Biochemist: The target is bL9, a protein of the large ribosomal subunit, from Eubacteriales.

Its sequence is: MKVILLMDVKGSGKKDEIISVSDGYARNFLFPKKMAVEATPGAMKEIQKKRAAEDAREAERVAAAEEKARQLKDKVINIAVKCGSQGRLYGSITNAEVADQLKKQHGVEVDKRKVELSEPIRTVGDVKATVRLYTGISTTMTVHVEPLAK

The starting minibinder, 91 residues long, is: PSRLERRYNRAVERFLERHPEEREDWGRFRRVARYRVRRFYAGRGRLSDAQVDELAYRAILKVLERYADVFADDDTGLDRLMDKVAEEIAA

Backbone model:
């Protein structure tokens, strides 16, 4: 029979999932322990409605992240630092510093771990950075590193 | 449940047993995969919820079979896994 889980059941499924189990397992284990209810047509309709609402809220969050990604795509994050000869930095620019300047210059707050650099930036010039805004939503930005004016 | 759904459930359980920190975010991951299916097929006719589930489960299952062993438990692991799911949906 089909049942709706009222809680996570190891080896069987997660809360609110509809699974097929043997009638004996449902009647002698799941139902008496209040771990599931029978998936009647009404109960299935209610779960489908819950899933649709969750999908709609998720679509809104993803769409907002995608719009932000489009607004930021190929935008520039300007960083001026002291450097030595041949444009070599005295230190390096990390994802934390890029995230901080992203917030200051573009008003987007992200955890530094969501800013990806292939390696720390050690020279002046342009470097591509990936900014991850949401699950599977990212954009490429340009980090422009220039010598700090004397 | 279909044979696909059983395979999907087992693969997800194995993955989350190896990476329990991702359990909290798995619901969101599945919902984003469903969104990408709907968006990819938006101009190709209407999909039922069951068809969306089937396409999402198929894509996630293939990605887990290929990439679960190289999954990094960093803060971007699921994001990178979703990139692979999106590629699989479009394949």
């Amino acid at each position: 029979m089909k049942v709706i889980l009222l809680m996570d059941v190891k080896g069987s499924g997660k809360k609110d999932e509809i699974i097929s189990v043997s009638d004996g397992y449902a009647r002698n284990f799941l139902f008496p322990k209040k771990m599931a209810v029978e998936a009647t047509p009404g109960a299935m309709k209610e779960i489908q409605k819950k899933r649709a609402a969750e999908d709609a809220r998720e679509a809104e969050r993803v769409a907002a992240a995608e719009e932000k990604a489009r607004q930021l795509k190929d935008k520039v994050i300007n960083i001026a630092v002291k450097c030595g000869s041949q444009g070599r930095l005295y230190g390096s620019i990390t994802n934390a510093e890029v995230a901080d300047q992203l917030k200051k210059q573009h008003g987007v707050e992200v955890d530094k771990r969501k800013v990806e650099l292939s390696e720390p930036i050690r020279t002046v010039g342009d470097v591509k950075a990936t900014v991850r805004l949401y699950t599977g939503i990212s954009t490429t930005m340009t980090v422009h590193v220039e010598p700090l004016a004397k | 449940p279909s044979r696909l759904e059983r395979r999907y459930n087992r693969a997800v359980e194995r993955f989350l047993e190896r990476h329990p920190e991702e359990r909290e975010d798995w619901g969101r991951f599945r919902r984003v995969a469903r969104y990408r299916v709907r968006r990819f097929y938006a101009g190709r006719g209407r999909l039922s919820d069951a068809q969306v589930d089937e396409l999402a489960y198929r894509a996630i299952l293939k990605v887990l079979e290929r990439y679960a062993d190289v999954f990094a438990d960093d803060d971007t692991g699921l994001d990178r896994l979703m990139d692979k799911v999106a590629e699989e949906i479009a394949a």

Where does it sit?

Structural biologist: The binder's second helix lies along a target helix, where acidic residues surround the nonpolar Ala59 and Val62. Its fourth helix and the preceding loop meet the target's basic Arg113, Lys114 and Arg132, beside a loop carrying Thr135 and Gly136. All structures and binding outcomes here are computer predictions, not measurements.

Biochemist: The first trial is Met82Asn, in the fourth helix, where methionine rests against target Thr135 and Gly136. What happens?

Structural biologist: It is predicted to be very harmful, and the binder can no longer be placed reliably. A short, polar asparagine probably cannot cover that loop as methionine does.

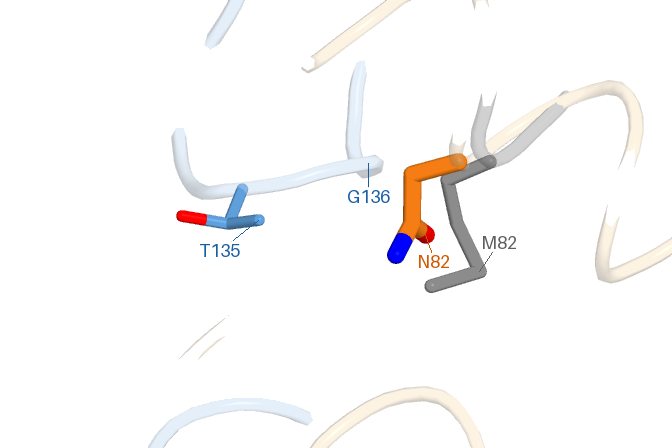
Met82Asn beside target Thr135 and Gly136, with the old side chain gray, the new one orange and target residues blue. Each close-up shows one of several predicted models, with close polar atoms joined by dashes; the text goes by what most predictions agree on, which may be fewer bonds.

Biochemist: And Asp79Tyr, in the same helix? The aspartate forms a salt bridge with target Lys114 and lies against Arg132.

Structural biologist: This too is predicted to be very harmful, leaving the binder's position uncertain. Tyrosine removes a negative charge between two basic residues and may also crowd them.

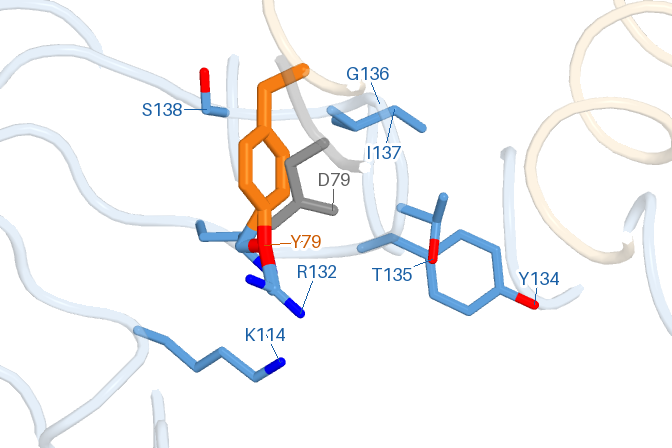
Asp79Tyr with target Lys114, Arg132 and Tyr134 through Ser138.

Biochemist: What about Tyr35Val, in the second helix? The tyrosine touches target Ala59, Val62 and Glu66, hydrogen bonding to the glutamate.

Structural biologist: That substitution is predicted to be helpful and gives the best design so far. Valine gives up Glu66 and sits against target Glu58, Ala59 and Val62, so a compact nonpolar group seems to suit this patch. Binder Asp53 also gains a salt bridge to target Arg51, although binder Arg34 comes near that same positive charge.

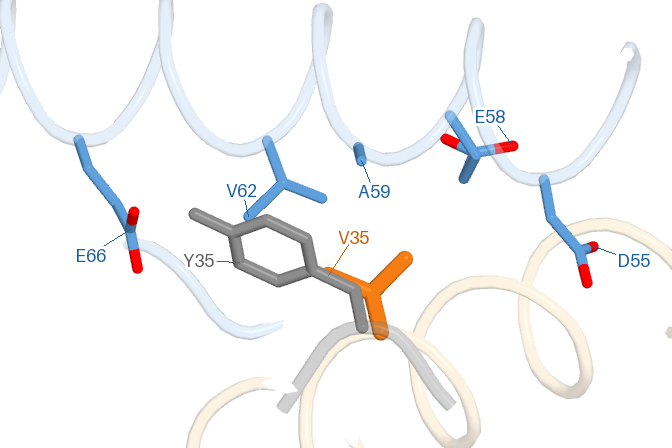
Tyr35Val with target Glu58, Ala59, Val62 and Glu66.

Biochemist: How does Thr76Asn fare? This loop threonine leans on target Arg132.

Structural biologist: It is predicted to be helpful and is carried forward. Asparagine keeps that contact and hydrogen bonds to target Lys114, Glu116 and the Arg113 backbone. Its amide can both donate and accept, which probably outweighs binder Asp75 losing its bonds to target Arg113 and Lys114.

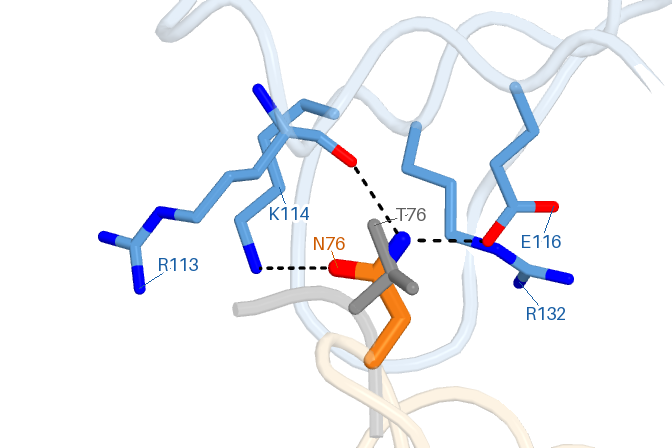
Thr76Asn among target Arg113, Lys114, Glu116 and Arg132.

Biochemist: Take Arg30Glu with Asp83Glu. Binder Arg30, in the second helix, sits near target Arg51, while Asp83, in the fourth, pairs with target Arg132.

Structural biologist: Together they are predicted to be helpful, and both join the best design so far. Glu30 only grazes target Lys14, and Glu83 keeps the salt bridge. Less repulsion or a longer reach could explain the gain, but neither is tested alone.

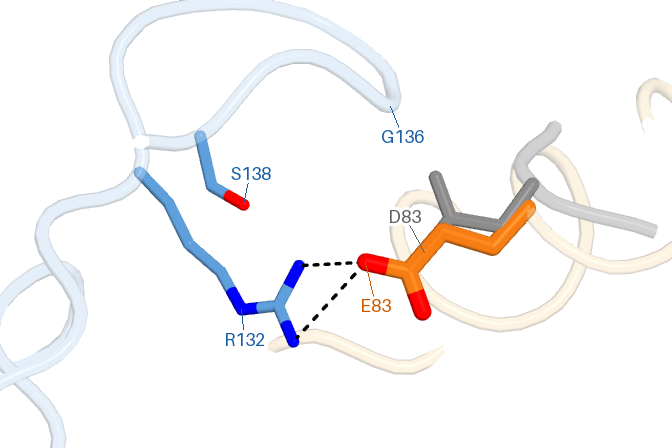
Asp83Glu with target Arg132, Gly136 and Ser138.

Biochemist: What of Asp75Tyr with Glu83Tyr? The loop aspartate now rests on target Arg113, and the glutamate pairs with target Arg132.

Structural biologist: The pair is predicted to be very harmful. Tyr75 finds no lasting contact, Tyr83 trades the salt bridge for target Gly136 and Ser138, and binder Asn76 loses two hydrogen bonds. Removing two acids from beside a basic patch is a plausible cause.

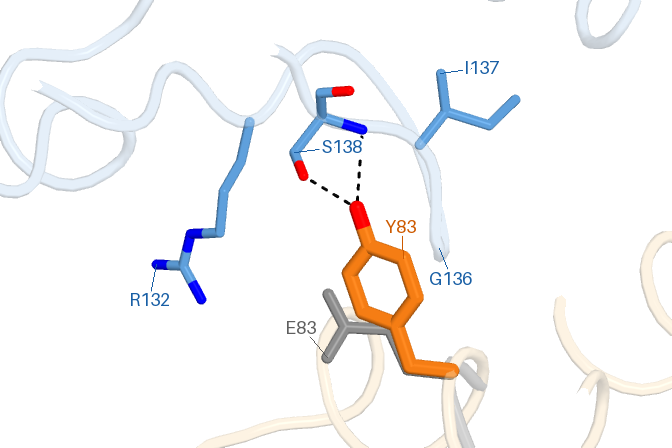
Glu83Tyr with target Arg132, Gly136, Ile137 and Ser138.

Biochemist: And Asp79Pro? Besides meeting target Lys114 and Arg132, the aspartate now hydrogen bonds to the Gly136 backbone.

Structural biologist: Proline is predicted to be very harmful. Only the Arg132 contact survives, and binder Asn76 also loses its bond to target Lys114. Proline lacks the carboxylate and may distort the helix.

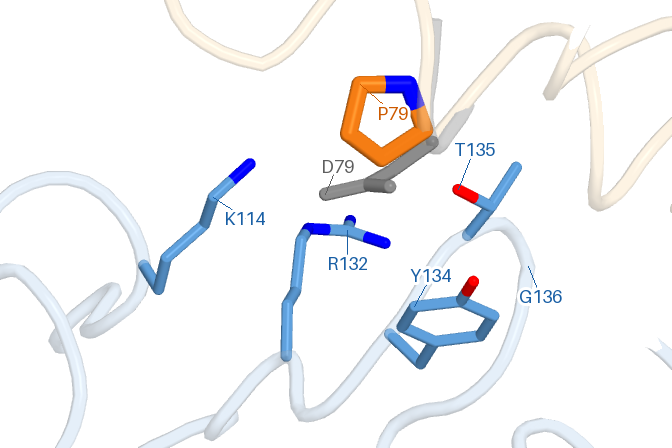
Asp79Pro with target Lys114, Arg132 and Gly136.

Biochemist: Consider Arg28Ser with Val32Tyr, in the second helix. The arginine lies on target Tyr134 and hydrogen bonds to Thr135; the valine touches target Glu58, Val62 and Thr135.

Structural biologist: This combination is predicted to be very harmful. Ser28 has no stable partner, while Tyr32 lies against target Tyr134 and Thr135, bonding to the latter's backbone. Binder Arg31 switches its salt bridge from target Glu58 to Glu54. Serine may be too short, tyrosine too bulky, or both.

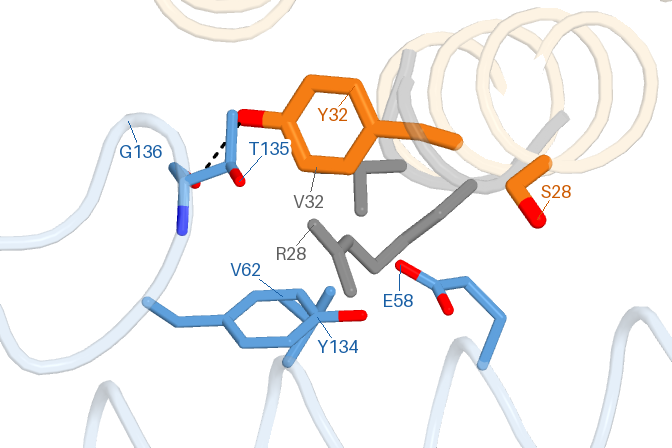
Arg28Ser and Val32Tyr with target Glu58, Val62, Tyr134 and Thr135.

Biochemist: What does Asp79Glu do, at the position touching target Lys114, Arg132 and Gly136?

Structural biologist: It is predicted to be harmful. Glutamate keeps all those interactions and adds target Thr135, so the contacts don't explain the loss. Perhaps the extra length fits less comfortably.

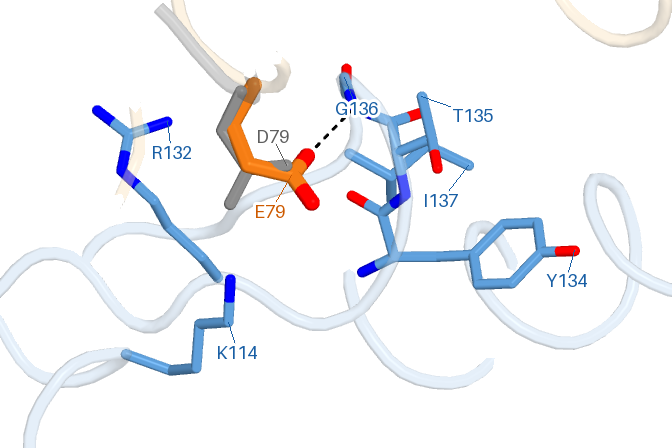
Asp79Glu with target Lys114, Arg132, Thr135 and Gly136.

Biochemist: How about Asn76Ser? The loop asparagine bonds to target Arg113, Lys114 and Glu116 and touches Arg132.

Structural biologist: The substitution is predicted to be harmful. Serine only brushes those four residues, probably because its short hydroxyl side chain cannot span the amide's partners.

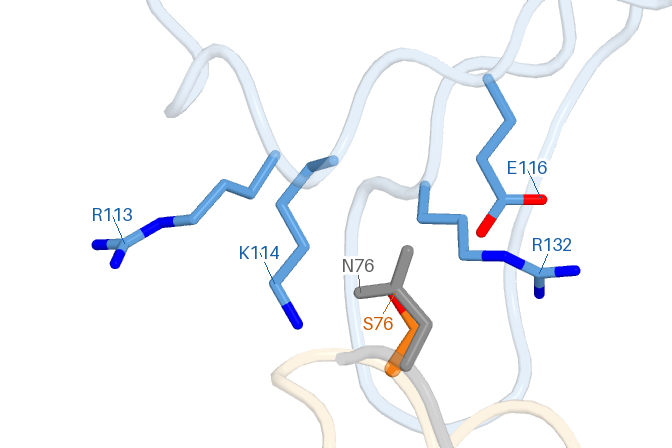
Asn76Ser among target Arg113, Lys114, Glu116 and Arg132.

Biochemist: And Asn76Asp, within that same set of hydrogen bonds?

Structural biologist: Aspartate is also predicted to be harmful. It gains a salt bridge with target Arg132, but loses the hydrogen bonds and puts a negative charge near target Glu116. Since the shape hardly changes, the neutral amide appears to matter.

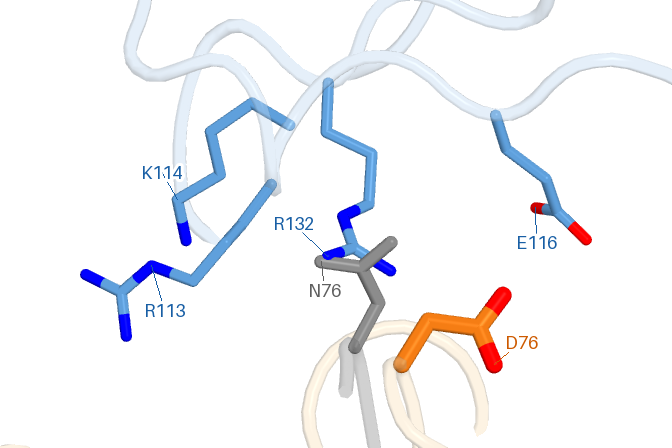
Asn76Asp among target Arg113, Lys114, Glu116 and Arg132.

Biochemist: What about Glu30Asp with Val35Ser? The glutamate skims target Lys14, and the valine sits against target Glu58, Ala59 and Val62.

Structural biologist: They are predicted to be very harmful together. Asp30 stays just as peripheral, while Ser35 scarcely reaches Ala59 and Val62. Lost nonpolar packing is a likely contributor, though this trial cannot separate the two substitutions.

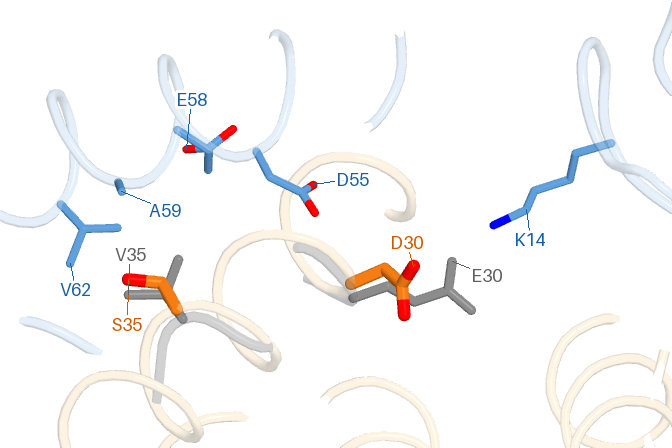
Glu30Asp and Val35Ser with target Lys14, Glu58, Ala59 and Val62.

Biochemist: How does Arg28His fare, where the arginine meets target Tyr134 and Thr135?

Structural biologist: It is predicted to be harmful. Histidine keeps both partners and adds a hydrogen bond to target Glu58. However, binder Val32 loses target Val62, and binder Asp79 loses its bond to target Gly136, so the cost may lie in the surrounding fit.

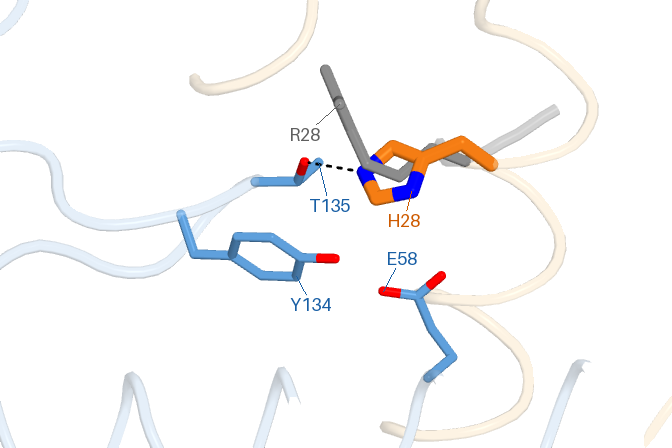
Arg28His with target Glu58, Tyr134 and Thr135.

Biochemist: Take Arg34Met with Arg80Tyr. In the second helix, Arg34 pairs with target Asp55 near Arg51; in the fourth, Arg80 pairs with target Glu116 near Arg132.

Structural biologist: That trial is predicted to be very harmful. Met34 only grazes target Arg51, Tyr80 has no consistent contact, and the binder shifts on the target. The two salt bridges may be worth more than relief from the neighbouring positive charges.

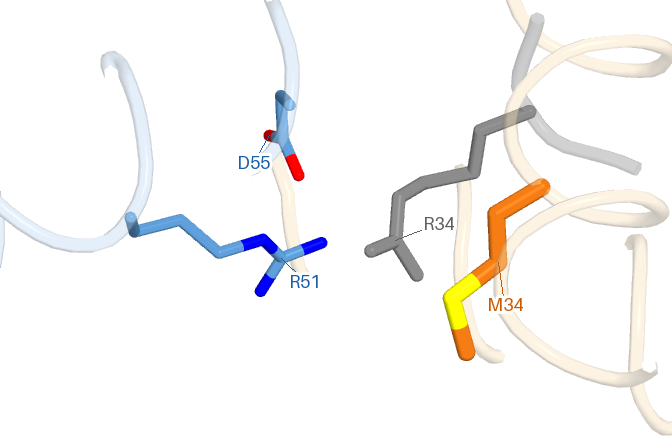
Arg34Met with target Arg51 and Asp55.

Biochemist: And Arg31Asp with Arg39Pro, both in the second helix? Arg31 touches target Glu54 and pairs with Glu58, near Arg61. Binder Arg39 pairs with target Glu66.

Structural biologist: These are predicted to be very harmful, and no dependable arrangement of the complex emerges. Aspartate would face an acidic surface, while proline would remove a salt bridge and could break the helix. Either might be responsible.

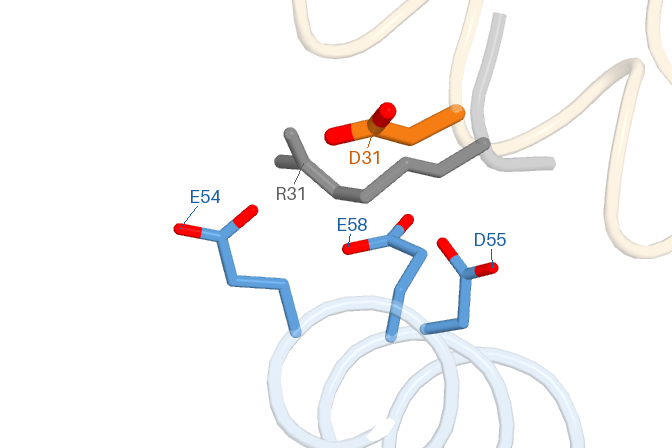
Arg31Asp with target Glu54, Asp55 and Glu58.

Biochemist: What of Arg28Gln with Arg36Phe, in that same helix? The first arginine meets target Tyr134 and Thr135, and the second bonds to the backbone of target Gly136.

Structural biologist: The pair is predicted to be harmless, with no real gain, so the best design so far stands. Gln28 hydrogen bonds to target Tyr134 and Thr135, while Phe36 lightly brushes target Val62, Glu66, Thr135 and Ile137. Glutamine may preserve enough of arginine's role.

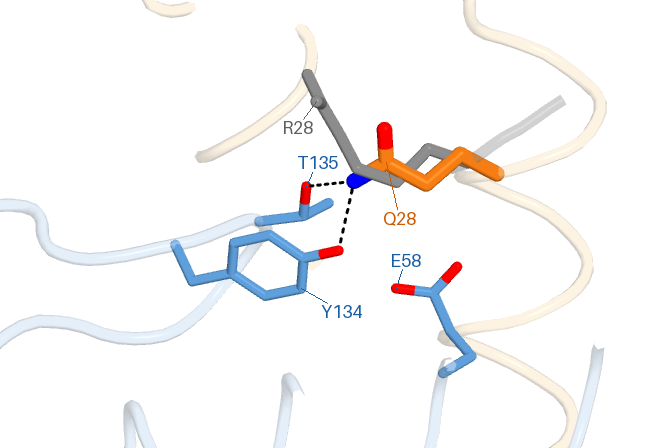
Arg28Gln with target Glu58, Tyr134 and Thr135.

Biochemist: Which design is best overall?

Structural biologist: The one carrying Arg30Glu, Tyr35Val, Thr76Asn and Asp83Glu. Its interface is modelled with confidence, and its predicted binding is far better than the starting design's.

Its sequence is: PSRLERRYNRAVERFLERHPEEREDWGRFERVARVRVRRFYAGRGRLSDAQVDELAYRAILKVLERYADVFADDDNGLDRLMEKVAEEIAA

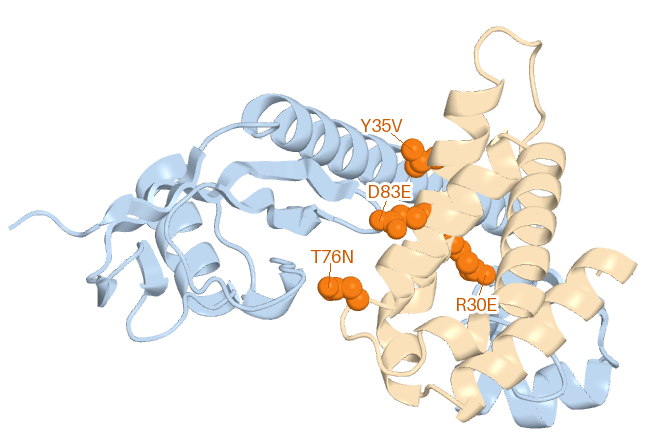
The whole final complex, with the target pale blue, the binder pale orange and side chains that differ from the start as orange spheres.

Biochemist: So what does this target want from a binder?

Structural biologist: Along the target's acidic helix, the predictions favor binder arginines at 31, 34 and 39, with compact nonpolar valines at 32 and 35, though much of that evidence comes from paired substitutions. At the basic patch they favor a neutral amide at 76, aspartate specifically at 79, and probably an acid at 83. Against the target's Thr135 loop, they favor methionine at 82 and a long polar side chain at 28. Binder Arg36 appears replaceable, and position 30 may be better without a positive charge.

They disfavor trading salt bridges for aromatic rings, putting proline in the interface helices, and placing small polar residues where nonpolar ones pack. Extra contacts alone do not ensure better predicted binding, since length, charge and the surrounding fit all seem to count.